# Substitutions in an antibody Fv designed against a Tagabacteria toxin

The starting design was a 230-residue antibody Fv with no reliably predicted position on its target, the cytotoxic translational repressor of a toxin-antitoxin stability system from Candidatus Tagabacteria. All structures and binding changes here were computed, not measured.

Target sequence: MDRINKFLKSLSLSRRKEIRVLVERILKKDLINLDCKKLRGFSDIYRVRQGKIRIIFQKNIKEKNMIIVIKNRKEGTYKFSKKGP

Starting design: VH: QVQLQQSGAELARPGASVKLSCKASGYTFTRYEISWVKQRTGQGLEWIGENALLFGLTYHNEKFRGKATLTADKSSSTAYVQLSSLTSEDSAVYFCARDTDKSALAYWGQGTLVTVSA VL: DVLMTQTPLSLPVSLGDQASISCRSSQSLLDDDGNNYLEWYLQKPGQSPKLLIYKASNRASGVPDRFSGSGSGTDFTLKISRVEAEDLGVYYCFQLLFSPATFGGGTKLEIK

Predicted starting complex, target first:
């Protein structure tokens, strides 16, 4: 939450619109034609990739999906850390 | 079918506060952002800020810090701007506007006139 | 804040003339996605502003093709190929790349 809010506040108005579209789709479980992959080592954690933007989220069966991280590609990848989300 | 219906004109005294409303219909309220724009009589347009409803965040023009507070009520699909410590400089028409995924101020309310007089 | 400078401030025309309105920004509005985040609005007397152009050159829905936007970076132009009576009013440019979003000062299109 706090990390996501800090990231969003650093962006241009236009870039926030792009992220809004991706987040809304993830929350509605509309993943068709998104570059979405399950993270290795987790049963319910996924990554959506679009341009420089990466969104990591937890898939929930009964509730809305939960956004864990939003970041740029240049920051470290999820691949080097196995400590949990 | 997208519609932004703004509240009626306000007459207020210096030092008071007013809260202006913008009721949205014809779409899912939290899907898009609501901006507020000020226009003094015979003058240009000023962006006050926006409510990024999906994220629960507001973005303000620093010029309006402490003057304008943006809120929203999701259950009534209504966005608000509260203007505090009113002066004659606050006399203006206040517009709300909704964005799209491609553009910023695509749908506009009709405006609310605020008049501040002693 | 990004300063948006419009010229001219007033543009008297005859109906059927071409009109050209300039907007210059104090910082580049070209983002790393290749888009210019510049919009044009028309406000007719007594009305709310209406979006004409988004991303510098794309006409909004319902906007006649006599309106065209061009430019990149810091220099942008709105052209009206044949001015009609319904085109009269005040034109504003608007940037949304930097916070706070800012409008130009306006250009009044009016009859000679």
């Amino acid at each position: 939450m706090d990390r996501i809010n800090k990231f969003l506040k650093s962006l241009s108005l236009s870039r926030r619109k792009e992220i809004r579209v991706l987040v809304e789709r993830i929350l509605k479980k509309d993943l068709i034609n998104l570059d979405c992959k399950k993270l290795r080592g987790f049963s319910d954690i996924y990554r959506v990739r679009q341009g420089k933007i990466r969104i990591i989220f937890q898939k929930n069966i009964k509730e809305k999906n939960m956004i864990i991280v939003i970041k740029n590609r240049k920051e470290g990848t999820y691949k080097f850390s196995k400590k949990g989300p | 079918q997208v519609q932004l219906q703004q509240s009626g004109a306000e007459l207020a005294r210096p030092g008071a506060s007013v809260k202006l409303s913008c009721k949205a219909s014809g779409y899912t309220f939290t899907r898009y952002e609501i901006s507020w724009v000020k226009q003094r009589t015979g003058q240009g347009l000023e962006w006050i800020g926006e409510n990024a409803l999906l994220f629960g965040l507001t973005y303000h023009n620093e010029k309006f810090r402490g003057k304008a507070t943006l809120t929203a009520d999701k259950s009534s699909s209504t966005a608000y701007v509260q203007l505090s410590s009113l002066t004659s400089e606050d006399s203006a028409v206040y517009f709300c506007a909704r964005d799209t995924d491609k553009s910023a101020l695509a749908y506009w309310g009709q405006g609310t006139l605020v008049t501040v007089s002693a | 804040d990004v300063l948006m400078t419009q010229t001219p401030l007033s543009l008297p025309v005859s109906l059927g003339d071409q009109a050209s309105i300039s907007c210059r920004s104090s910082q580049s509005l070209l983002d790393d996605d290749g888009n210019n985040y510049l919009e044009w609005y028309l406000q007719k007397p007594g009305q709310s502003p209406k979006l004409l152009i988004y991303k510098a050159s794309n006409r909004a829905s319902g906007v006649p093709d006599r309106f065209s936007g061009s430019g990149s970076g810091t220099d942008f132009t709105l052209k009206i190929s044949r001015v009609e009576a319904e085109d009269l009013g005040v034109y504003y440019c608007f940037q949304l790349l930097f916070s706070p979003a800012t409008f130009g000062g306006g250009t009044k299109l009016e009859i000679k």

Numbering runs sequentially along each chain and follows no antibody scheme. Binder residues are marked VH or VL, and unmarked residues belong to the target. Each design was built from, and compared with, the best one so far, called the working design.

Design 1. With VH Glu33Val, predicted binding weakened. The substitution replaced an acidic side chain in CDR-H1 with a small, branched hydrophobic one. Neither version could be placed on the target with confidence, so no contact explained the loss. The starting design remained the working design.

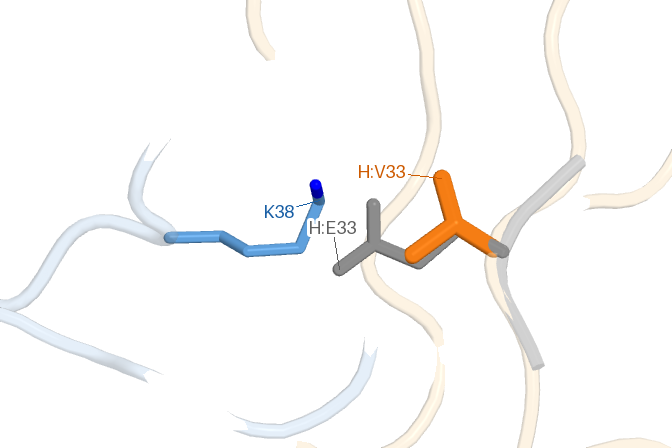
VH Glu33Val and target Lys38, with the old binder laid onto the new pose, the old side chain gray, the new one orange and the target residue blue. The close-ups each come from a single predicted structure, whose polar contacts are dashed; a bond that most other predictions lack is treated as absent in the text.

Design 2. The change was VH Glu33Tyr/Asp99Gln with VL Leu96Asn, and the modelled hold on the target was looser. Acidic side chains left CDR-H1 and CDR-H3, while a hydrophobic position in CDR-L3 turned polar. The pose stayed uncertain, leaving the cause unknown, and the set was dropped.

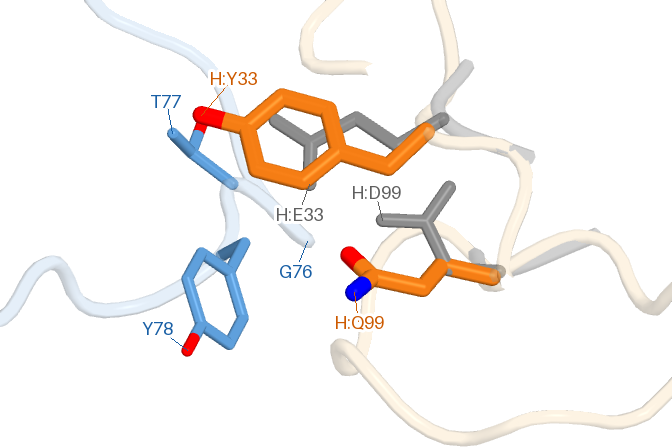
VH Glu33Tyr/Asp99Gln with target Gly76, Thr77 and Tyr78, the old binder overlaid on the new pose.

Design 3. For VH Thr100Asp with VL Asp31Glu, computed binding was lower. One substitution added a negative charge to CDR-H3, and the other lengthened an acidic side chain in CDR-L1. Again there was no dependable structure to interpret, and neither was kept.

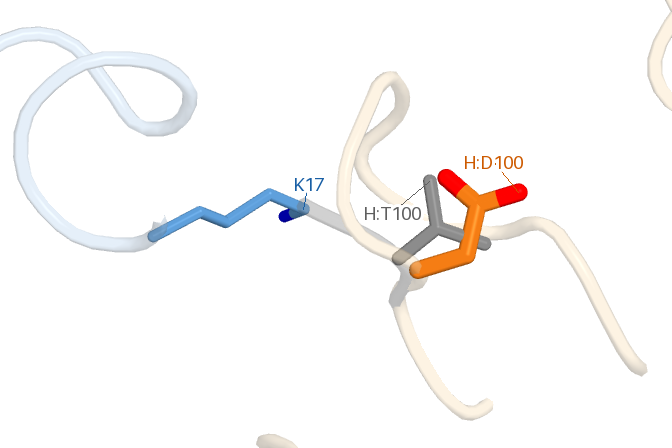
VH Thr100Asp with target Lys17, the old binder overlaid on the new pose.

Design 4. The prediction for VH Ala52Phe was that binding went up sharply. The Fv now took a defined pose, with the new CDR-H2 ring lying against Leu8, Arg16 and Arg20 on the target's helices. An aromatic ring can cover both a leucine and the long stems and flat ends of arginines, so it probably supplied an anchor that alanine's methyl group could not. This became the working design.

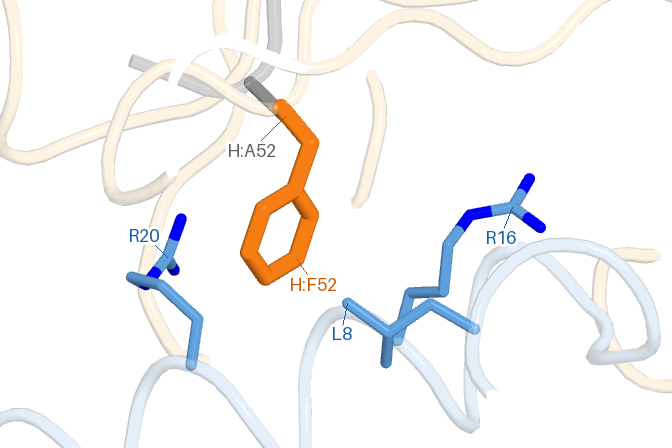
VH Ala52Phe with target Leu8, Arg16 and Arg20.

Design 5. With VH Arg31Ser/Ala104Leu, predicted binding weakened greatly. VH Arg31 in CDR-H1 had formed a salt bridge with Glu24, although it also sat near the like charge of Lys28. VH Ala104 in CDR-H3 had only grazed Leu13 and Lys17. Losing the bridge or adding bulk might have mattered, but the new design had no trustworthy pose in which to check either idea. The pair was dropped.

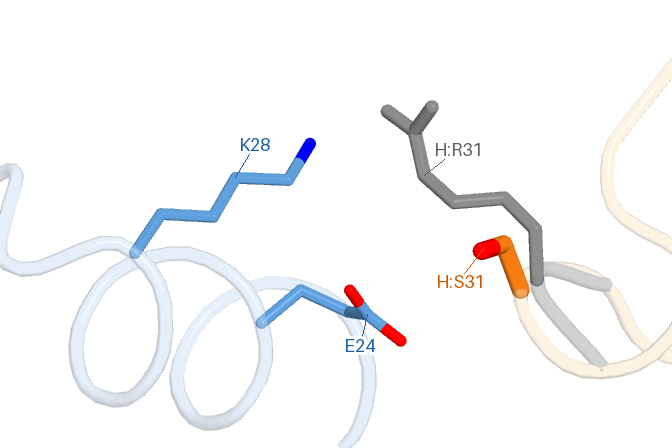
VH Arg31Ser with target Glu24 and Lys28.

Design 6. The change was VL Leu96Gly/Phe98Asp/Ser99Asp, all in CDR-L3, and the modelled hold was looser. VL Leu96 had rested against Leu13 and Ser14 and made backbone hydrogen bonds to Ser14, whereas glycine hardly reached either. VL Asp98 stayed peripheral, while VL Asp99 gained contact with Leu13 and a salt bridge to Arg16. Elsewhere, VH Glu33 and VH Glu50 paired with Lys17, but VH Tyr59 lost its contacts with Asn5 and Leu8. The new salt bridges apparently did not repay these losses, and the working design stood.

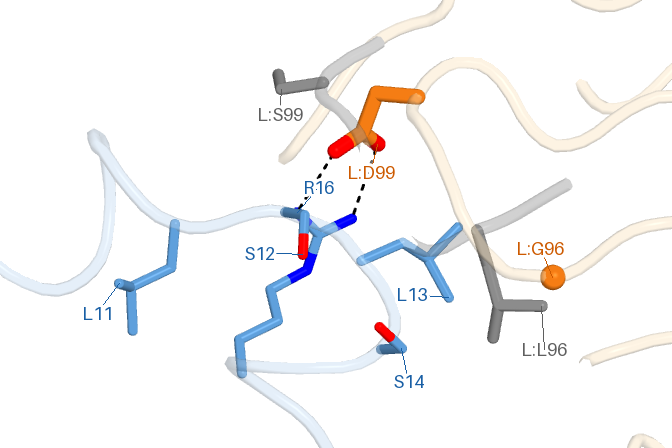
VL Leu96Gly/Ser99Asp with target Leu11, Ser12, Leu13, Ser14 and Arg16.

Design 7. For VH Glu33Ser/Phe52Ala with VL Leu96Ile, computed binding was lower. VH Ser33 offered Arg20 a hydrogen bond in place of a salt bridge, and VH Ala52 kept none of the ring's contacts. VL Ile96 still met Leu13, now with a backbone hydrogen bond, but let go of Ser14. Given design 4, removal of the ring was a likely contributor, though it was not isolated here. Nothing was carried forward.

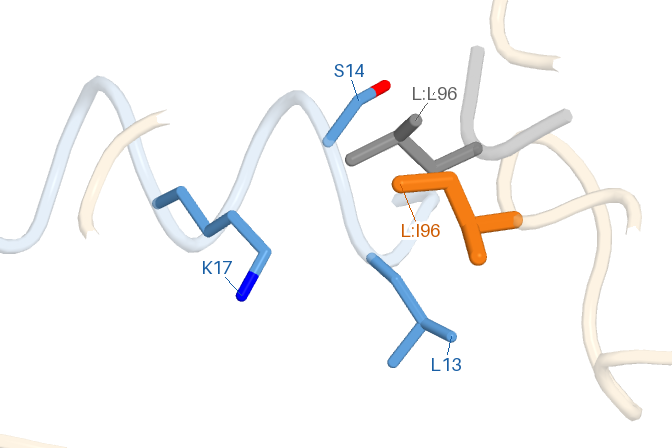
VL Leu96Ile with target Leu13, Ser14 and Lys17.

Design 8. The prediction for VH Phe52Ala/Leu57Ser with VL Tyr37Asp was that binding went down. VH Ala52 again made no lasting contact, and VH Ser57 only brushed Asn5, against which the leucine had packed. In CDR-L1, VL Asp37 added a hydrogen bond to Ser14 and VL Asp32 gained a salt bridge to Arg15. VH Phe55 traded Ile4 and Ile70 for Asn5 and Arg20. The polar gains seemed too small to replace the lost hydrophobic packing, and the set was dropped.

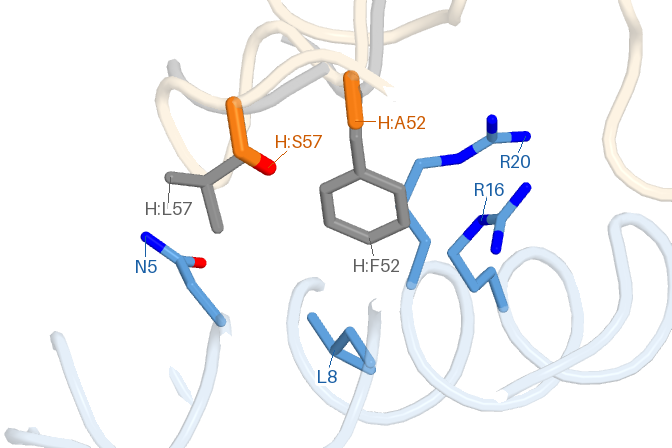
VH Phe52Ala/Leu57Ser with target Asn5, Leu8, Arg16 and Arg20.

Design 9. With VH Leu57Ser and VL Leu97Lys, predicted binding improved. VH Ser57 made less contact with Asn5 than leucine had, and VH Tyr59 lost its hydrogen bond to that residue. VL Lys97 kept the backbone hydrogen bond to Ser12, which needs no particular side chain. These contacts did not explain the gain, although polar residues may have suited the polar surroundings better than leucines. Both substitutions entered the working design.

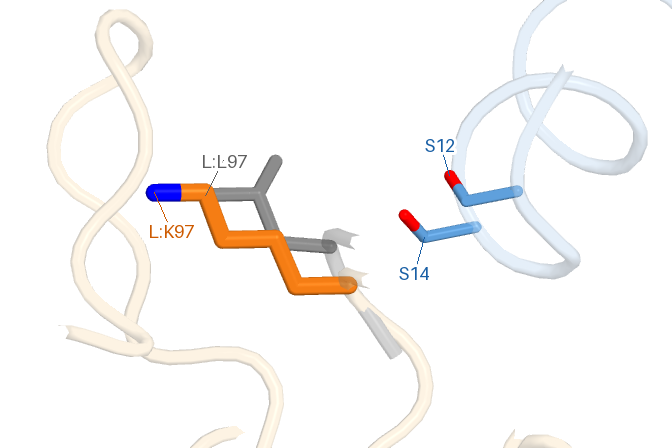
VL Leu97Lys with target Ser12 and Ser14.

Design 10. The change was VH Phe52Leu/Ser57Asn with VL Phe98Ser, and the modelled hold was much looser. VH Leu52 still lay against Arg16 and Arg20 but no longer reached Leu8. VH Asn57 gained packing and a hydrogen bond with Asn5, while VL Ser98, like the phenylalanine before it, only skimmed Ser12. VH Phe55 also lost Met1, and VH Thr100 lost its backbone hydrogen bond to Arg20. Leucine may have been a poor stand-in for the ring, but the other substitutions could have shared the blame. None was kept.

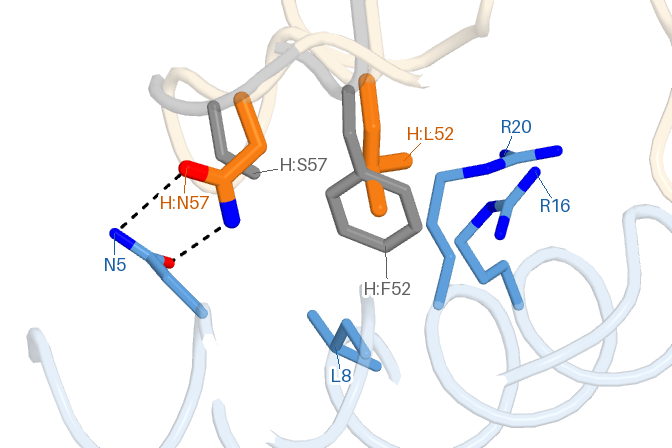
VH Phe52Leu/Ser57Asn with target Asn5, Leu8, Arg16 and Arg20.

Design 11. For VH Glu33Ala/Lys102His with VL Ser99Asp, computed binding was about steady. VH Ala33 gave up the salt bridge to Arg20, and VH His102 stayed as marginal to Lys17 as the lysine had been. Where VL Ser99 had scarcely met the target, aspartate packed against Ser12, hydrogen-bonded to the Leu13 backbone and paired with Arg16. One arginine bridge may have offset the loss of the other. The working design was unchanged.

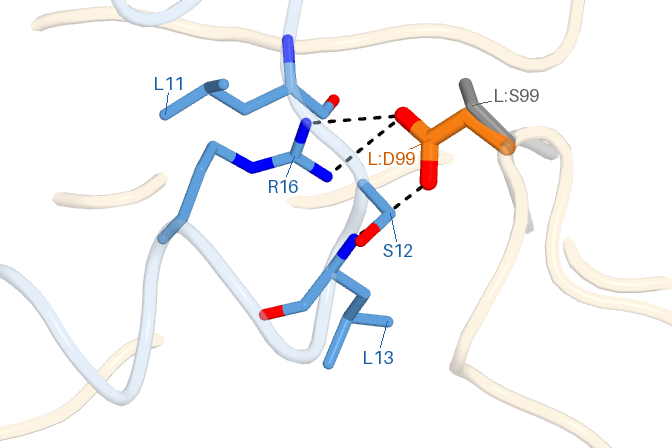
VL Ser99Asp with target Leu11, Ser12, Leu13 and Arg16.

Design 12. The prediction for VH Arg31Ser/Thr100Asp with VL Ser99Asp was that binding went up. VH Ser31 kept a backbone hydrogen bond to Arg20 and gave up packing against Glu24, but removed a positive charge from beside Arg20 and Lys28. VH Asp100 retained the backbone hydrogen bonds to Lys17 and Arg20. VL Asp99 again engaged Ser12, Leu13 and Arg16, this time with VH Glu33 still present. Each substitution made the binder more negative opposite a basic surface, which plausibly helped even though VH Asp99 lost a salt bridge to Lys17. All had appeared in discarded designs, and none could be credited alone. Together they entered the working design.

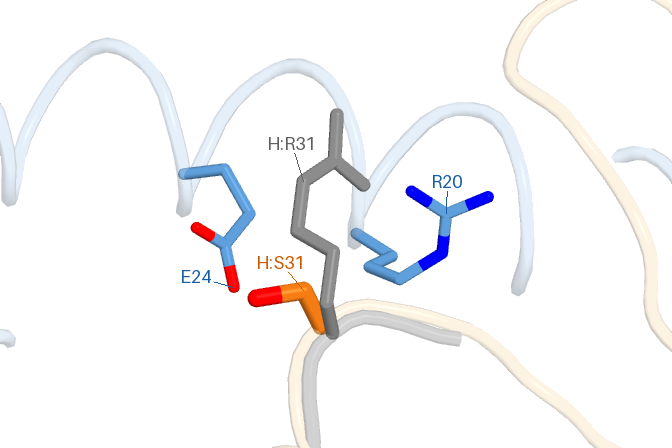
VH Arg31Ser with target Arg20 and Glu24.

Design 13. With VH Ala104Leu and VL Leu96Gly, predicted binding held roughly steady. VH Leu104 packed against Leu13 and Lys17, where alanine had only grazed Leu13. VL Gly96 lost the leucine's packing but made backbone hydrogen bonds along Ser12, Leu13 and Ser14. Bulk added from VH may have made up for bulk removed from VL around Leu13. The pair was not adopted.

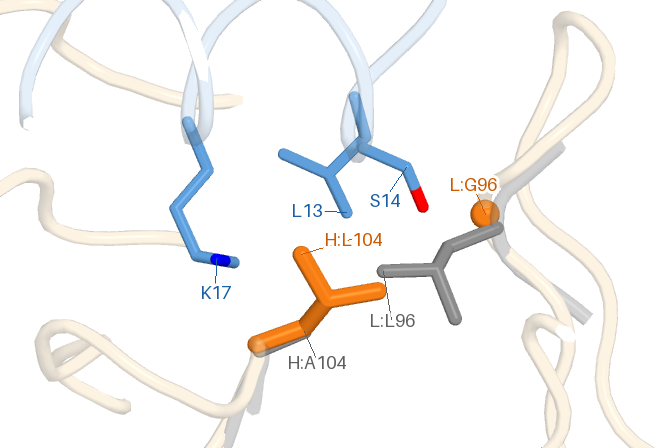
VL Leu96Gly and VH Ala104Leu with target Leu13, Ser14 and Lys17.

Design 14. The change was VH Ala104Leu alone, and the modelled hold was neither clearly tighter nor looser. The leucine reached Leu13 and VH Ser31 gained a hydrogen bond to Glu24, but VH Glu50 came off Leu13 and VH Tyr59 off Leu8. Contacts seemed to have been redistributed for no net gain, and the substitution was not kept. Both substitutions of design 5 were present here, so that earlier loss probably depended on the surrounding sequence.

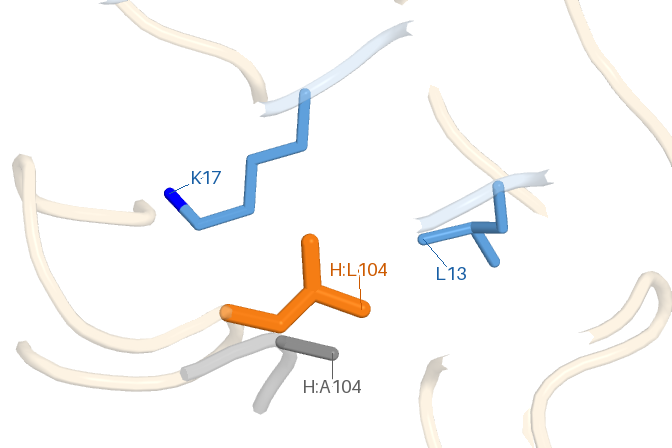
VH Ala104Leu with target Leu13 and Lys17.

Design 15. For VH Lys102Phe, computed binding was essentially steady. Both side chains made only glancing contact with Lys17. This CDR-H3 position probably lay too far toward the edge of the interface for a charge or a ring to matter, and the working design stood.

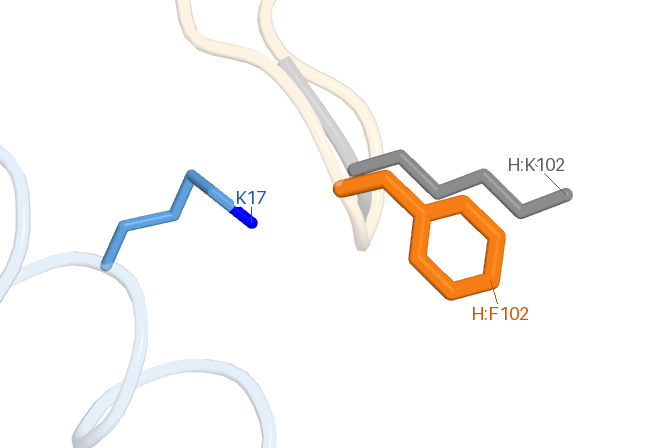
VH Lys102Phe with target Lys17.

The best overall was design 12, carrying VH Arg31Ser/Ala52Phe/Leu57Ser/Thr100Asp and VL Leu97Lys/Ser99Asp. Its predicted binding was far better than that of the start, and its interface was modelled with moderate confidence.

Final design: VH: QVQLQQSGAELARPGASVKLSCKASGYTFTSYEISWVKQRTGQGLEWIGENFLLFGSTYHNEKFRGKATLTADKSSSTAYVQLSSLTSEDSAVYFCARDDDKSALAYWGQGTLVTVSA VL: DVLMTQTPLSLPVSLGDQASISCRSSQSLLDDDGNNYLEWYLQKPGQSPKLLIYKASNRASGVPDRFSGSGSGTDFTLKISRVEAEDLGVYYCFQLKFDPATFGGGTKLEIK

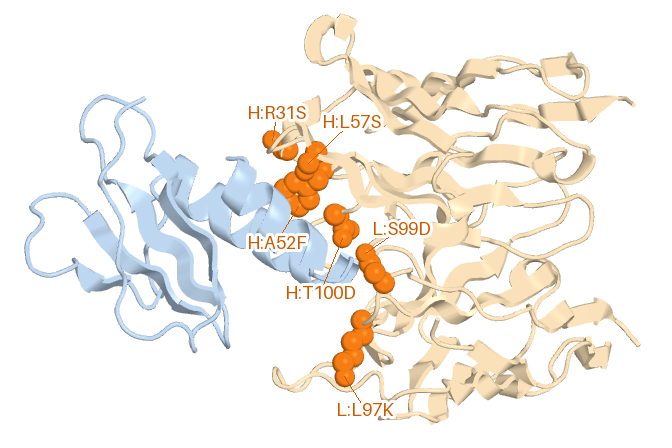
The whole final complex, with the target pale blue, the binder pale orange and side chains that differ from the start as orange spheres.

Against this target, the predictions most clearly favored an aromatic anchor, VH Phe52, on Leu8, Arg16 and Arg20. It was the only substitution shown to help by itself. Its untested neighbors extended the hydrophobic patch, with VH Leu54 against Val23 and VH Phe55 against Met1, Ile4, Leu8, Val23 and Ile70.

Around that patch, the predictions favored acidic side chains facing the target's basic ones. VH Glu33, VH Asp99 and VH Asp101 paired with Arg20, VH Glu50 and VL Asp99 with Arg16, VL Asp31 with Arg15, and VL Asp32 with Lys52. VL Leu96 covered Leu13, while it and VL Lys97 held Ser14 and Ser12, respectively, through backbone hydrogen bonds. Small polar residues at VH positions 31 and 57 did well in combination with other changes.

The main thing to avoid was shrinking VH Phe52, since every design that did so had weaker predicted binding despite new polar contacts. Giving up packing on Leu13 without replacing it also looked risky, and extra hydrophobic bulk at VH positions 102 and 104 brought no predicted benefit.